Target, the bacterial small ribosomal subunit protein bS6: MKDFYYETMYILRADLTEEQVEQAIAKYQTLLTEAGAEVQDTQHRGKRRLAYLINKQREGIYVQINYTGDGSQIAPLERALRLSEEVLRFLTVKQEVRPPAPVAVEA

Starting antibody Fv: VH: EVQLVQSGAEVKKPGSSVKVSCKASGGSFSRDAISWVRQAPGQGLEWMGVIYAGNGNTNYAQKFQGRVTITADESTSTAYMELSSLRSEDTAVYYCARSDVATMSLYFDYWGQGTLVTVSS VL: NFMLTQPHSVSESPGKTVTISCTRSSGKIEDYLVQWYQQRPGSAPTTVIYEDDERPSGVPDRFSGSIDSSSNSASLTISGLKTEDEADYYCQSVEDDFLVAVFGGGTKLTVL

Modelled complex:
């Protein structure tokens, strides 16, 4: 089967230390690679205000991970994100081709 | 830069349906959240709903639940809004508007030109 | 669901300052990000403020946004008014994740 490009954005609690953020990023990268995905890029997008209050948090740390896979990687990733207390929200999108680069800076 | 180009004006009879298209270019459609926003003559902006093109998820304003259907076709980078059981008060300009899913927010950074839909007997 | 209430119209002379209010009916204004859009006659809206107080590239710094938690409102302030600022202005905010958006009723700004 063809591999597809995926992008998962997830939001971590703002009260995590930088070490805890690095550990969370590594956890989800490892989960993806162990499920057979190839991680293309991970972007620490920094602390941003949430569109609305989530679990009494007004801010969150946004992380974007881009990866390729056959789709079997999505369910275990999203299950892990859903069960994690450090993750406030997540969203996955599927793309057939690698998207154009910039997300925050060019707009 | 993202551009949103909508289909042309339509005249419809009460009780019929209308389907307006919104073609996106200049970006990656899978990263687009496309909202539909209408504006009746002399009135304000009214959000109708959204589709996330990259996963097909939708959400509709309660007022339009049951009458509006928003869809997307990845192969043509086009979103559609269909409004059924049209009434004269549905006469409005219908806009599509884009949000970047990476922001995880409904901030509309690009807008289509608008499509006038007139409902008259 | 909540409402965002704006004055129907405001007016002011060129060179002066105007403030347009946007009051949230339920929930705390500071808990939800606010956007502001400008719409000239016959045109689609364009963004002048996002995330309470940020300006998109190309928007002059005489446009500013603020939040007042005591009155549960957001404000758009335009200083050094110019005749090209004459337009309708809408605030917009969210509820329930990023899946629900609501616009204010709109304010017609007249520059006399």
């Amino acid at each position: 089967m063809k591999d597809f490009y995926y992008e998962t954005m997830y939001i971590l609690r703002a009260d995590l230390t930088e070490e805890q953020v690095e550990q969370a990023i590594a956890k989800y990268q490892t989960l993806l690679t162990e499920a057979g995905a190839e991680v293309q890029d991970t972007q620490h997008r920094g602390k941003r205000r949430l569109a609305y209050l989530i679990n009494k948090q007004r801010e969150g740390i946004y992380v974007q991970i881009n990866y390729t896979g056959d789709g079997s990687q999505i369910a275990p990733l999203e299950r892990a994100l859903r069960l994690s207390e450090e993750v406030l929200r997540f969203l996955t999108v599927k793309q057939e081709v690698r998207p154009p680069a910039p997300v925050a800076v060019e707009a | 830069e993202v551009q949103l180009v909508q289909s042309g004006a339509e005249v419809k009879k009460p009780g019929s349906s209308v389907k307006v298209s919104c073609k996106a270019s200049g970006g990656s459609f899978s990263r687009d959240a496309i909202s539909w926003v209408r504006q009746a003559p002399g009135q304000g902006l009214e959000w109708m709903g959204v589709i996330y093109a990259g996963n097909g998820n939708t959400n509709y304003a309660q007022k339009f639940q049951g009458r509006v259907t928003i869809t997307a076709d990845e192969s043509t980078s086009t979103a559609y809004m269909e409004l059924s059981s049209l009434r004269s008060e549905d006469t409005a300009v219908y806009y599509c508007a884009r949000s970047d899913v990476a922001t995880m927010s409904l901030y509309f950074d690009y807008w289509g030109q608008g499509t006038l839909v007139t409902v008259s007997s | 669901n909540f409402m965002l209430t704006q004055p129907h119209s405001v007016s002011e002379s060129p060179g002066k300052t105007v403030t347009i209010s946007c009051t949230r009916s339920s929930g705390k204004i500071e808990d939800y990000l606010v956007q502001w859009y400008q719409q000239r006659p016959g045109s689609a809206p364009t963004t002048v403020i996002y995330e309470d107080d940020e300006r998109p590239s190309g928007v002059p710094d005489r446009f500013s946004g603020s939040i007042d938690s005591s009155s549960n409102s957001a404000s758009l302030t335009i200083s050094g008014l110019k005749t090209e600022d004459e337009a309708d202005y809408y605030c917009q905010s969210v509820e329930d994740d990023f899946l629900v958006a609501v616009f204010g009723g709109g304010t017609k700004l007249t520059v006399l």

The site spans target strands, with hydrophobic M9, I11, Y62, F90 and L91, and loop residues including A51, Y52 and L53. Several arginines add positive charge. Antibody residues are marked HC (heavy chain) or LC (light chain) and numbered sequentially along each chain; unmarked residues belong to the target. Every structure and binding outcome here comes from computation, not experiment.

## Variant 1

Problem: HC M104, in CDR-H3, rests against M9, I11, R89, F90 and L91. What does HC M104F do?

Solution: Predicted binding is stronger, and the swap is kept. Phenylalanine retains those contacts and adds Y62, so its ring probably fills this largely hydrophobic patch more fully.

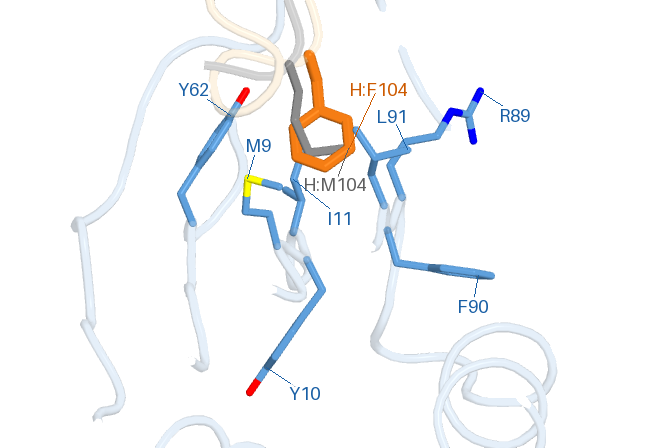
HC M104F, with the old side chain gray, the new one orange, and target residues including M9, Y62 and L91 blue. These views use one predicted model apiece and draw its polar contacts as dashes; some don't hold up in repeat predictions, and the text doesn't count them.

## Variant 2

Problem: HC R31 forms a salt bridge with E7 and lies near the like-charged R45, while LC E51 grazes R48. How do HC R31W and LC E51T fare together?

Solution: Predicted binding is far weaker, with no reliable placement of the antibody. Trading a salt bridge for a bulky ring may be responsible, but neither swap is tested alone.

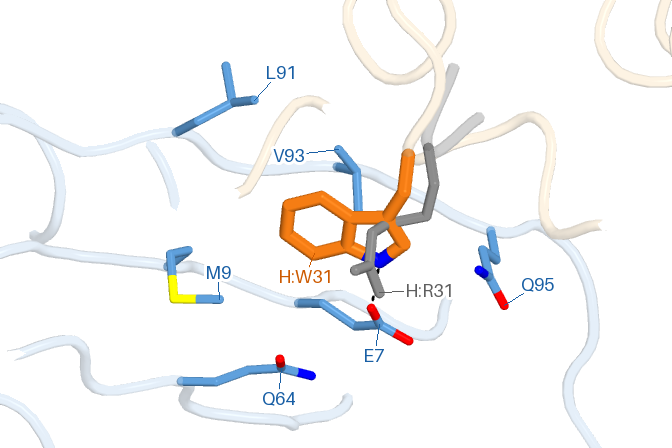
HC R31W near E7, M9 and Q64.

## Variant 3

Problem: HC N55, in CDR-H2, lightly contacts L91 and T92. What follows from HC N55Y?

Solution: The swap makes predicted binding far weaker, and no dependable complex emerges. In the starting design this asparagine hydrogen-bonds to the T92 backbone, a close approach that may leave no room for tyrosine.

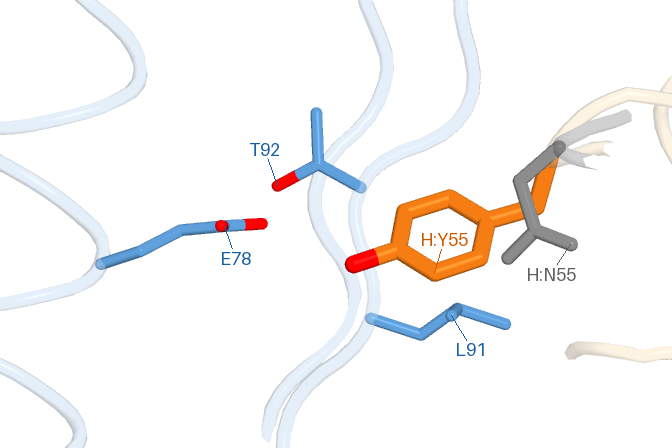
HC N55Y with E78, L91 and T92.

## Variant 4

Problem: HC S30, in CDR-H1, touches Q95 and hydrogen-bonds to it. What is the effect of HC S30D?

Solution: Predicted binding is weaker than for the best design so far. Aspartate lies against K94 and Q95 but loses the hydrogen bond, perhaps because it lacks serine's donor hydroxyl.

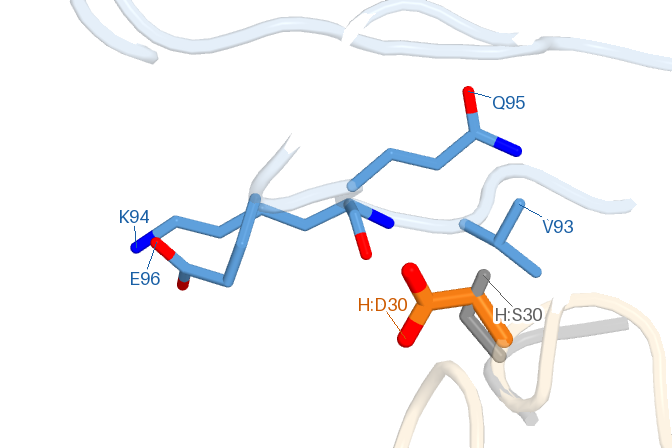
HC S30D beside K94, Q95 and E96.

## Variant 5

Problem: LC L33, in CDR-L1, contacts R49, L50 and A51 and shares a backbone hydrogen bond with A51. Does LC L33I matter?

Solution: Yes, predicted binding weakens. The backbone bond survives, but the L50 contact goes, suggesting that isoleucine branches in a less suitable place. Elsewhere, the LC E30 backbone bonds to R58, and HC E74 approaches the like-charged E96.

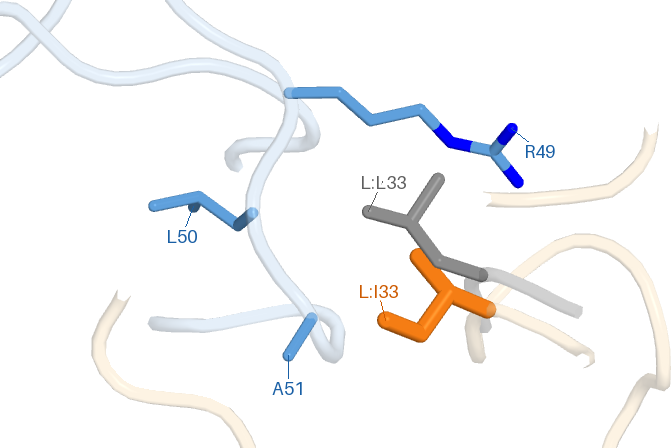
LC L33I with R49, L50 and A51.

## Variant 6

Problem: HC F104 covers the hydrophobic patch. LC D31 touches L53, shares a backbone hydrogen bond with it and forms a salt bridge with R58. What happens with HC F104L plus LC D31P?

Solution: Predicted binding is far weaker, and the antibody's position is uncertain. Leucine removes the ring, while proline removes a charge and a backbone NH. Either could contribute.

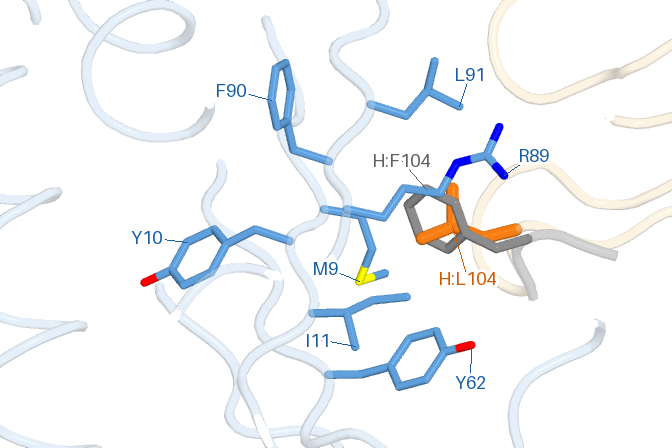
HC F104L among M9, I11, Y62 and L91.

## Variant 7

Problem: HC Y52, in CDR-H2, has no consistent contact with the target. What does HC Y52V change?

Solution: Predicted binding strengthens, and the swap joins HC M104F in the best design so far. Valine brushes L91 and V93, and LC F98 now meets target Y52. A smaller side chain may let the antibody settle better, though valine's own faint contacts explain little.

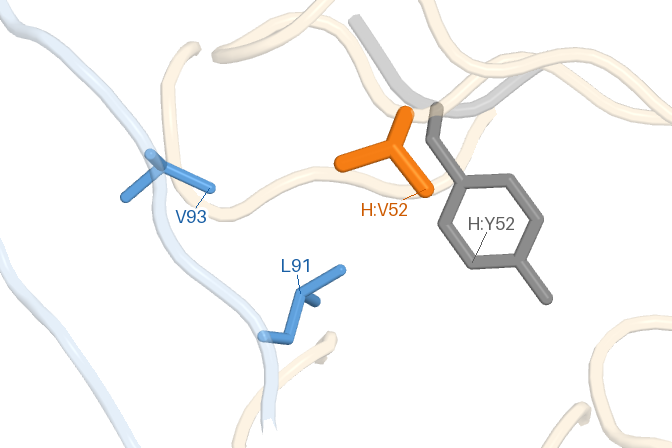
HC Y52V near L91 and V93.

## Variant 8

Problem: LC D31 holds L53 and pairs with the charge of R58. How does LC D31N compare?

Solution: Predicted binding is about the same, and the swap is not kept. Asparagine preserves both the packing and the backbone bond with L53, and it hydrogen-bonds to R58. LC D52 also gains packing against R49. The charge at LC 31 appears dispensable.

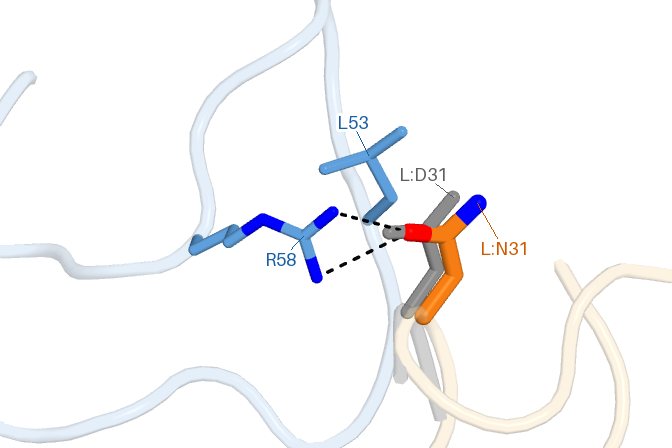
LC D31N with L53 and R58.

## Variant 9

Problem: HC A102, in CDR-H3, touches M9, and LC D31 engages L53 and R58. What if HC A102I accompanies LC D31N?

Solution: Predicted binding hardly changes, so neither is adopted. Isoleucine reaches R45 as well as M9, the asparagine behaves as before, and LC F98 loses target Y52. The gains and losses may cancel.

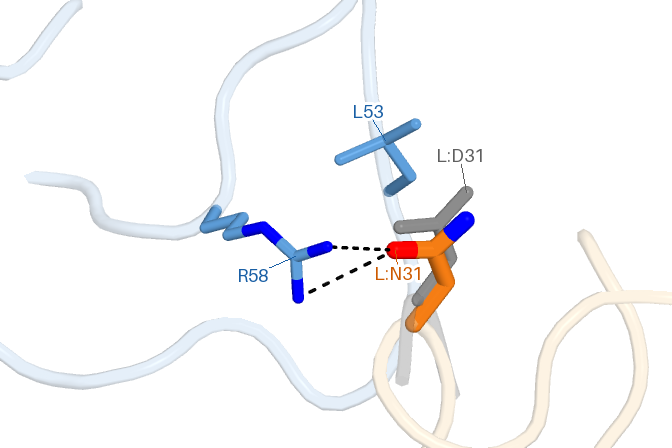
The LC D31N swap of this pair, beside L53 and R58.

## Variant 10

Problem: LC D52, in CDR-L2, forms a salt bridge with R49. What comes of LC D52Y?

Solution: Predicted binding stays roughly level, and aspartate is retained. Tyrosine only skims R49, but neighboring LC D53 takes over the salt bridge, which probably compensates.

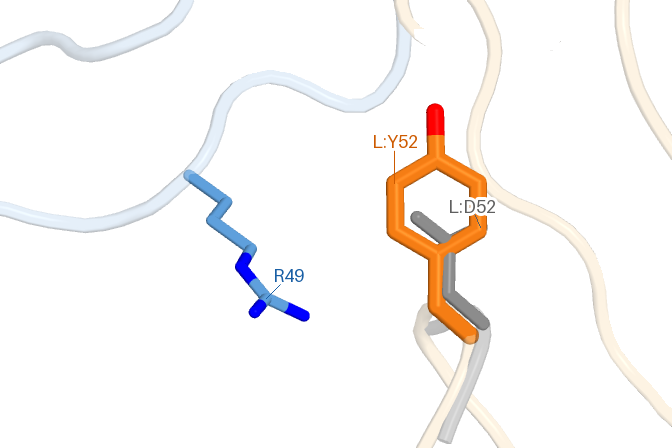
LC D52Y next to R49.

## Variant 11

Problem: HC G54, in CDR-H2, hydrogen-bonds backbone to backbone with K94. How does HC G54K fare?

Solution: Predicted binding is far weaker. Lysine contacts L91 and V93, but the K94 bond disappears, as does the bond from HC N55 to the T92 backbone. A side chain here probably disturbs the loop's close fit along the strand.

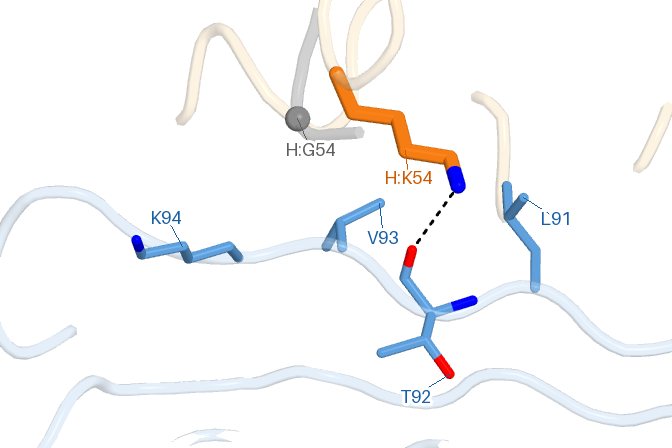
HC G54K along L91, T92, V93 and K94.

## Variant 12

Problem: LC D31 bonds to the L53 backbone and pairs with R58. What does LC D31P do alone?

Solution: It weakens predicted binding. Proline still touches L53 but makes neither bond, while LC E30 picks up a salt bridge to R58. Since uncharged asparagine is tolerated, the missing backbone NH is the likelier cause. The larger drop in variant 6 hints that HC F104L also hurts, although that design lacks HC Y52V.

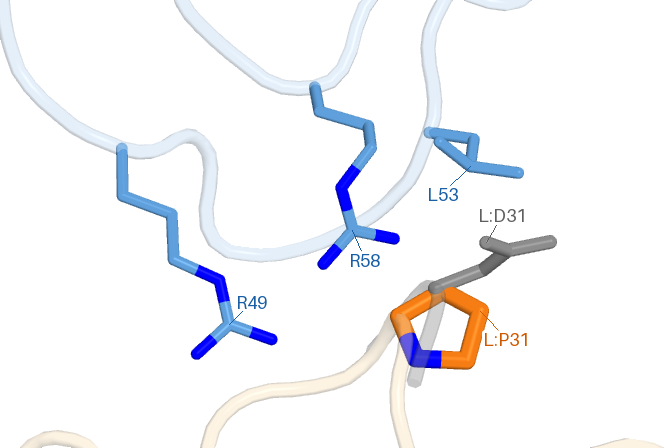
LC D31P with R49, L53 and R58.

## Variant 13

Problem: HC N57 in CDR-H2 just reaches L91, and HC S105 in CDR-H3 just reaches A51. What do HC N57E and HC S105N do together?

Solution: Predicted binding is stronger, and both are carried forward. Glutamate lightly contacts R89 and L91, asparagine settles against A51, and LC D97 gains a hydrogen bond to target Y52 and a salt bridge to R89. Closer packing and complementary charge may both help, but the swaps' shares cannot be separated.

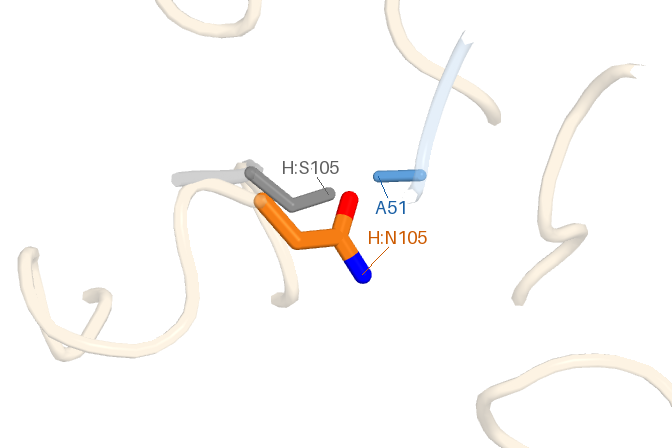
HC S105N beside A51.

## Variant 14

Problem: HC F104 spans the patch that includes Y62, and LC F98, in CDR-L3, lies against target Y52 and R89. What results from HC F104M with LC F98Y?

Solution: The pair gives weaker predicted binding. Methionine misses Y62, and the new tyrosine makes no lasting contact. HC V101 and HC A102 leave M9, and LC D97 loses its bond to target Y52, although the HC T103 backbone gains one to Y62. Variant 1 suggests methionine accounts for some of the loss; the tyrosine's share is unknown.

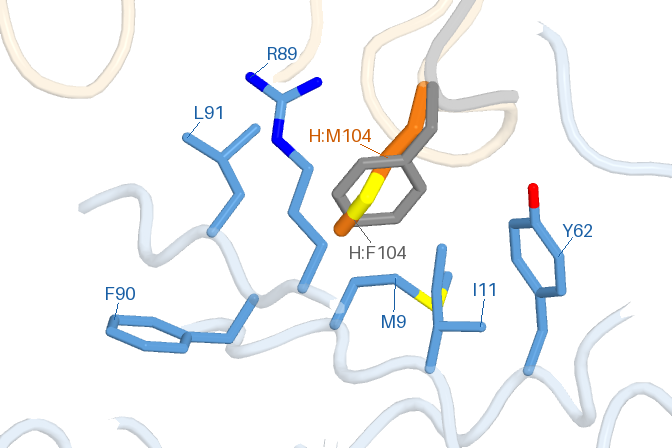
HC F104M among M9, I11, Y62 and F90.

## Variant 15

Problem: HC G54 pairs with the backbone of positively charged K94. What about HC G54D?

Solution: Predicted binding becomes far weaker. Aspartate touches V93, and both it and HC S30 hydrogen-bond to the K94 backbone, but the backbone-to-backbone pairing is gone. HC N55 also loses its bond to T92, HC R31 its packing against E7, and HC V101 its contact with M9. With both charges faring poorly, glycine's small size or flexibility seems to be what matters.

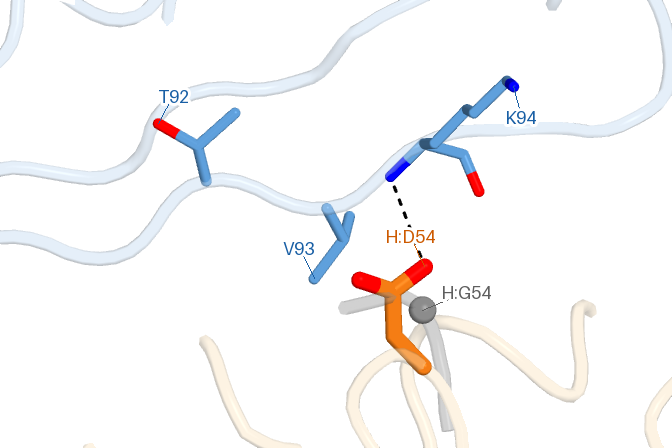
HC G54D with T92, V93 and K94.

## Variant 16

Problem: LC D96, in CDR-L3, makes glancing contact with target Y52. Does LC D96S matter?

Solution: Predicted binding is essentially unchanged, and the swap is left out. Serine's contact is similarly faint, while LC D97 gains packing against target Y52. LC 96 appears peripheral.

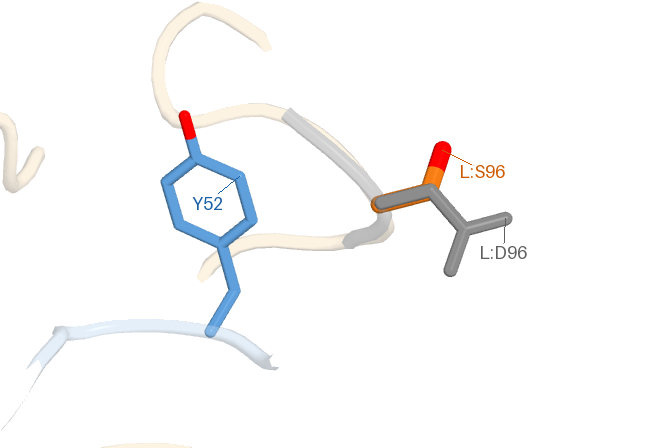
LC D96S near target Y52.

## The resulting design

The best design overall carries HC Y52V, HC N57E, HC M104F and HC S105N, and its predicted binding is far stronger than that of the start.

Final sequence: VH: EVQLVQSGAEVKKPGSSVKVSCKASGGSFSRDAISWVRQAPGQGLEWMGVIVAGNGETNYAQKFQGRVTITADESTSTAYMELSSLRSEDTAVYYCARSDVATFNLYFDYWGQGTLVTVSS VL: NFMLTQPHSVSESPGKTVTISCTRSSGKIEDYLVQWYQQRPGSAPTTVIYEDDERPSGVPDRFSGSIDSSSNSASLTISGLKTEDEADYYCQSVEDDFLVAVFGGGTKLTVL

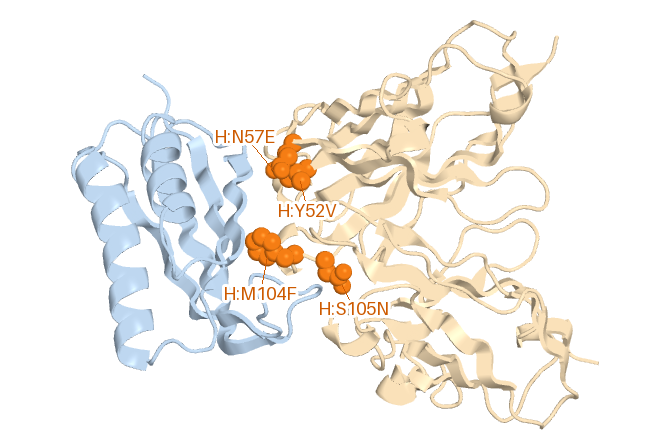
The final complex, with the target pale blue, the antibody pale orange and side chains that differ from the start as orange spheres.

## What this target wants

The predictions favor phenylalanine at HC 104 over the patch around M9, Y62 and L91, and leucine at LC 33 against R49 to A51. They also favor two stretches of backbone pairing: glycine at HC 54 opposite K94, supported by HC N55, and aspartate or asparagine at LC 31 opposite L53. Valine is preferred to tyrosine at HC 52, and HC E57 with HC N105 helps as a pair. Acidic residues complement R49, R58 and R89, although the charge at either LC 31 or LC 52 can be spared.

The predictions argue against lysine or aspartate at HC 54, tyrosine at HC 55, aspartate at HC 30, proline at LC 31 and isoleucine at LC 33. Keeping HC R31, LC E51 and LC F98 looks prudent, though that evidence comes only from paired swaps.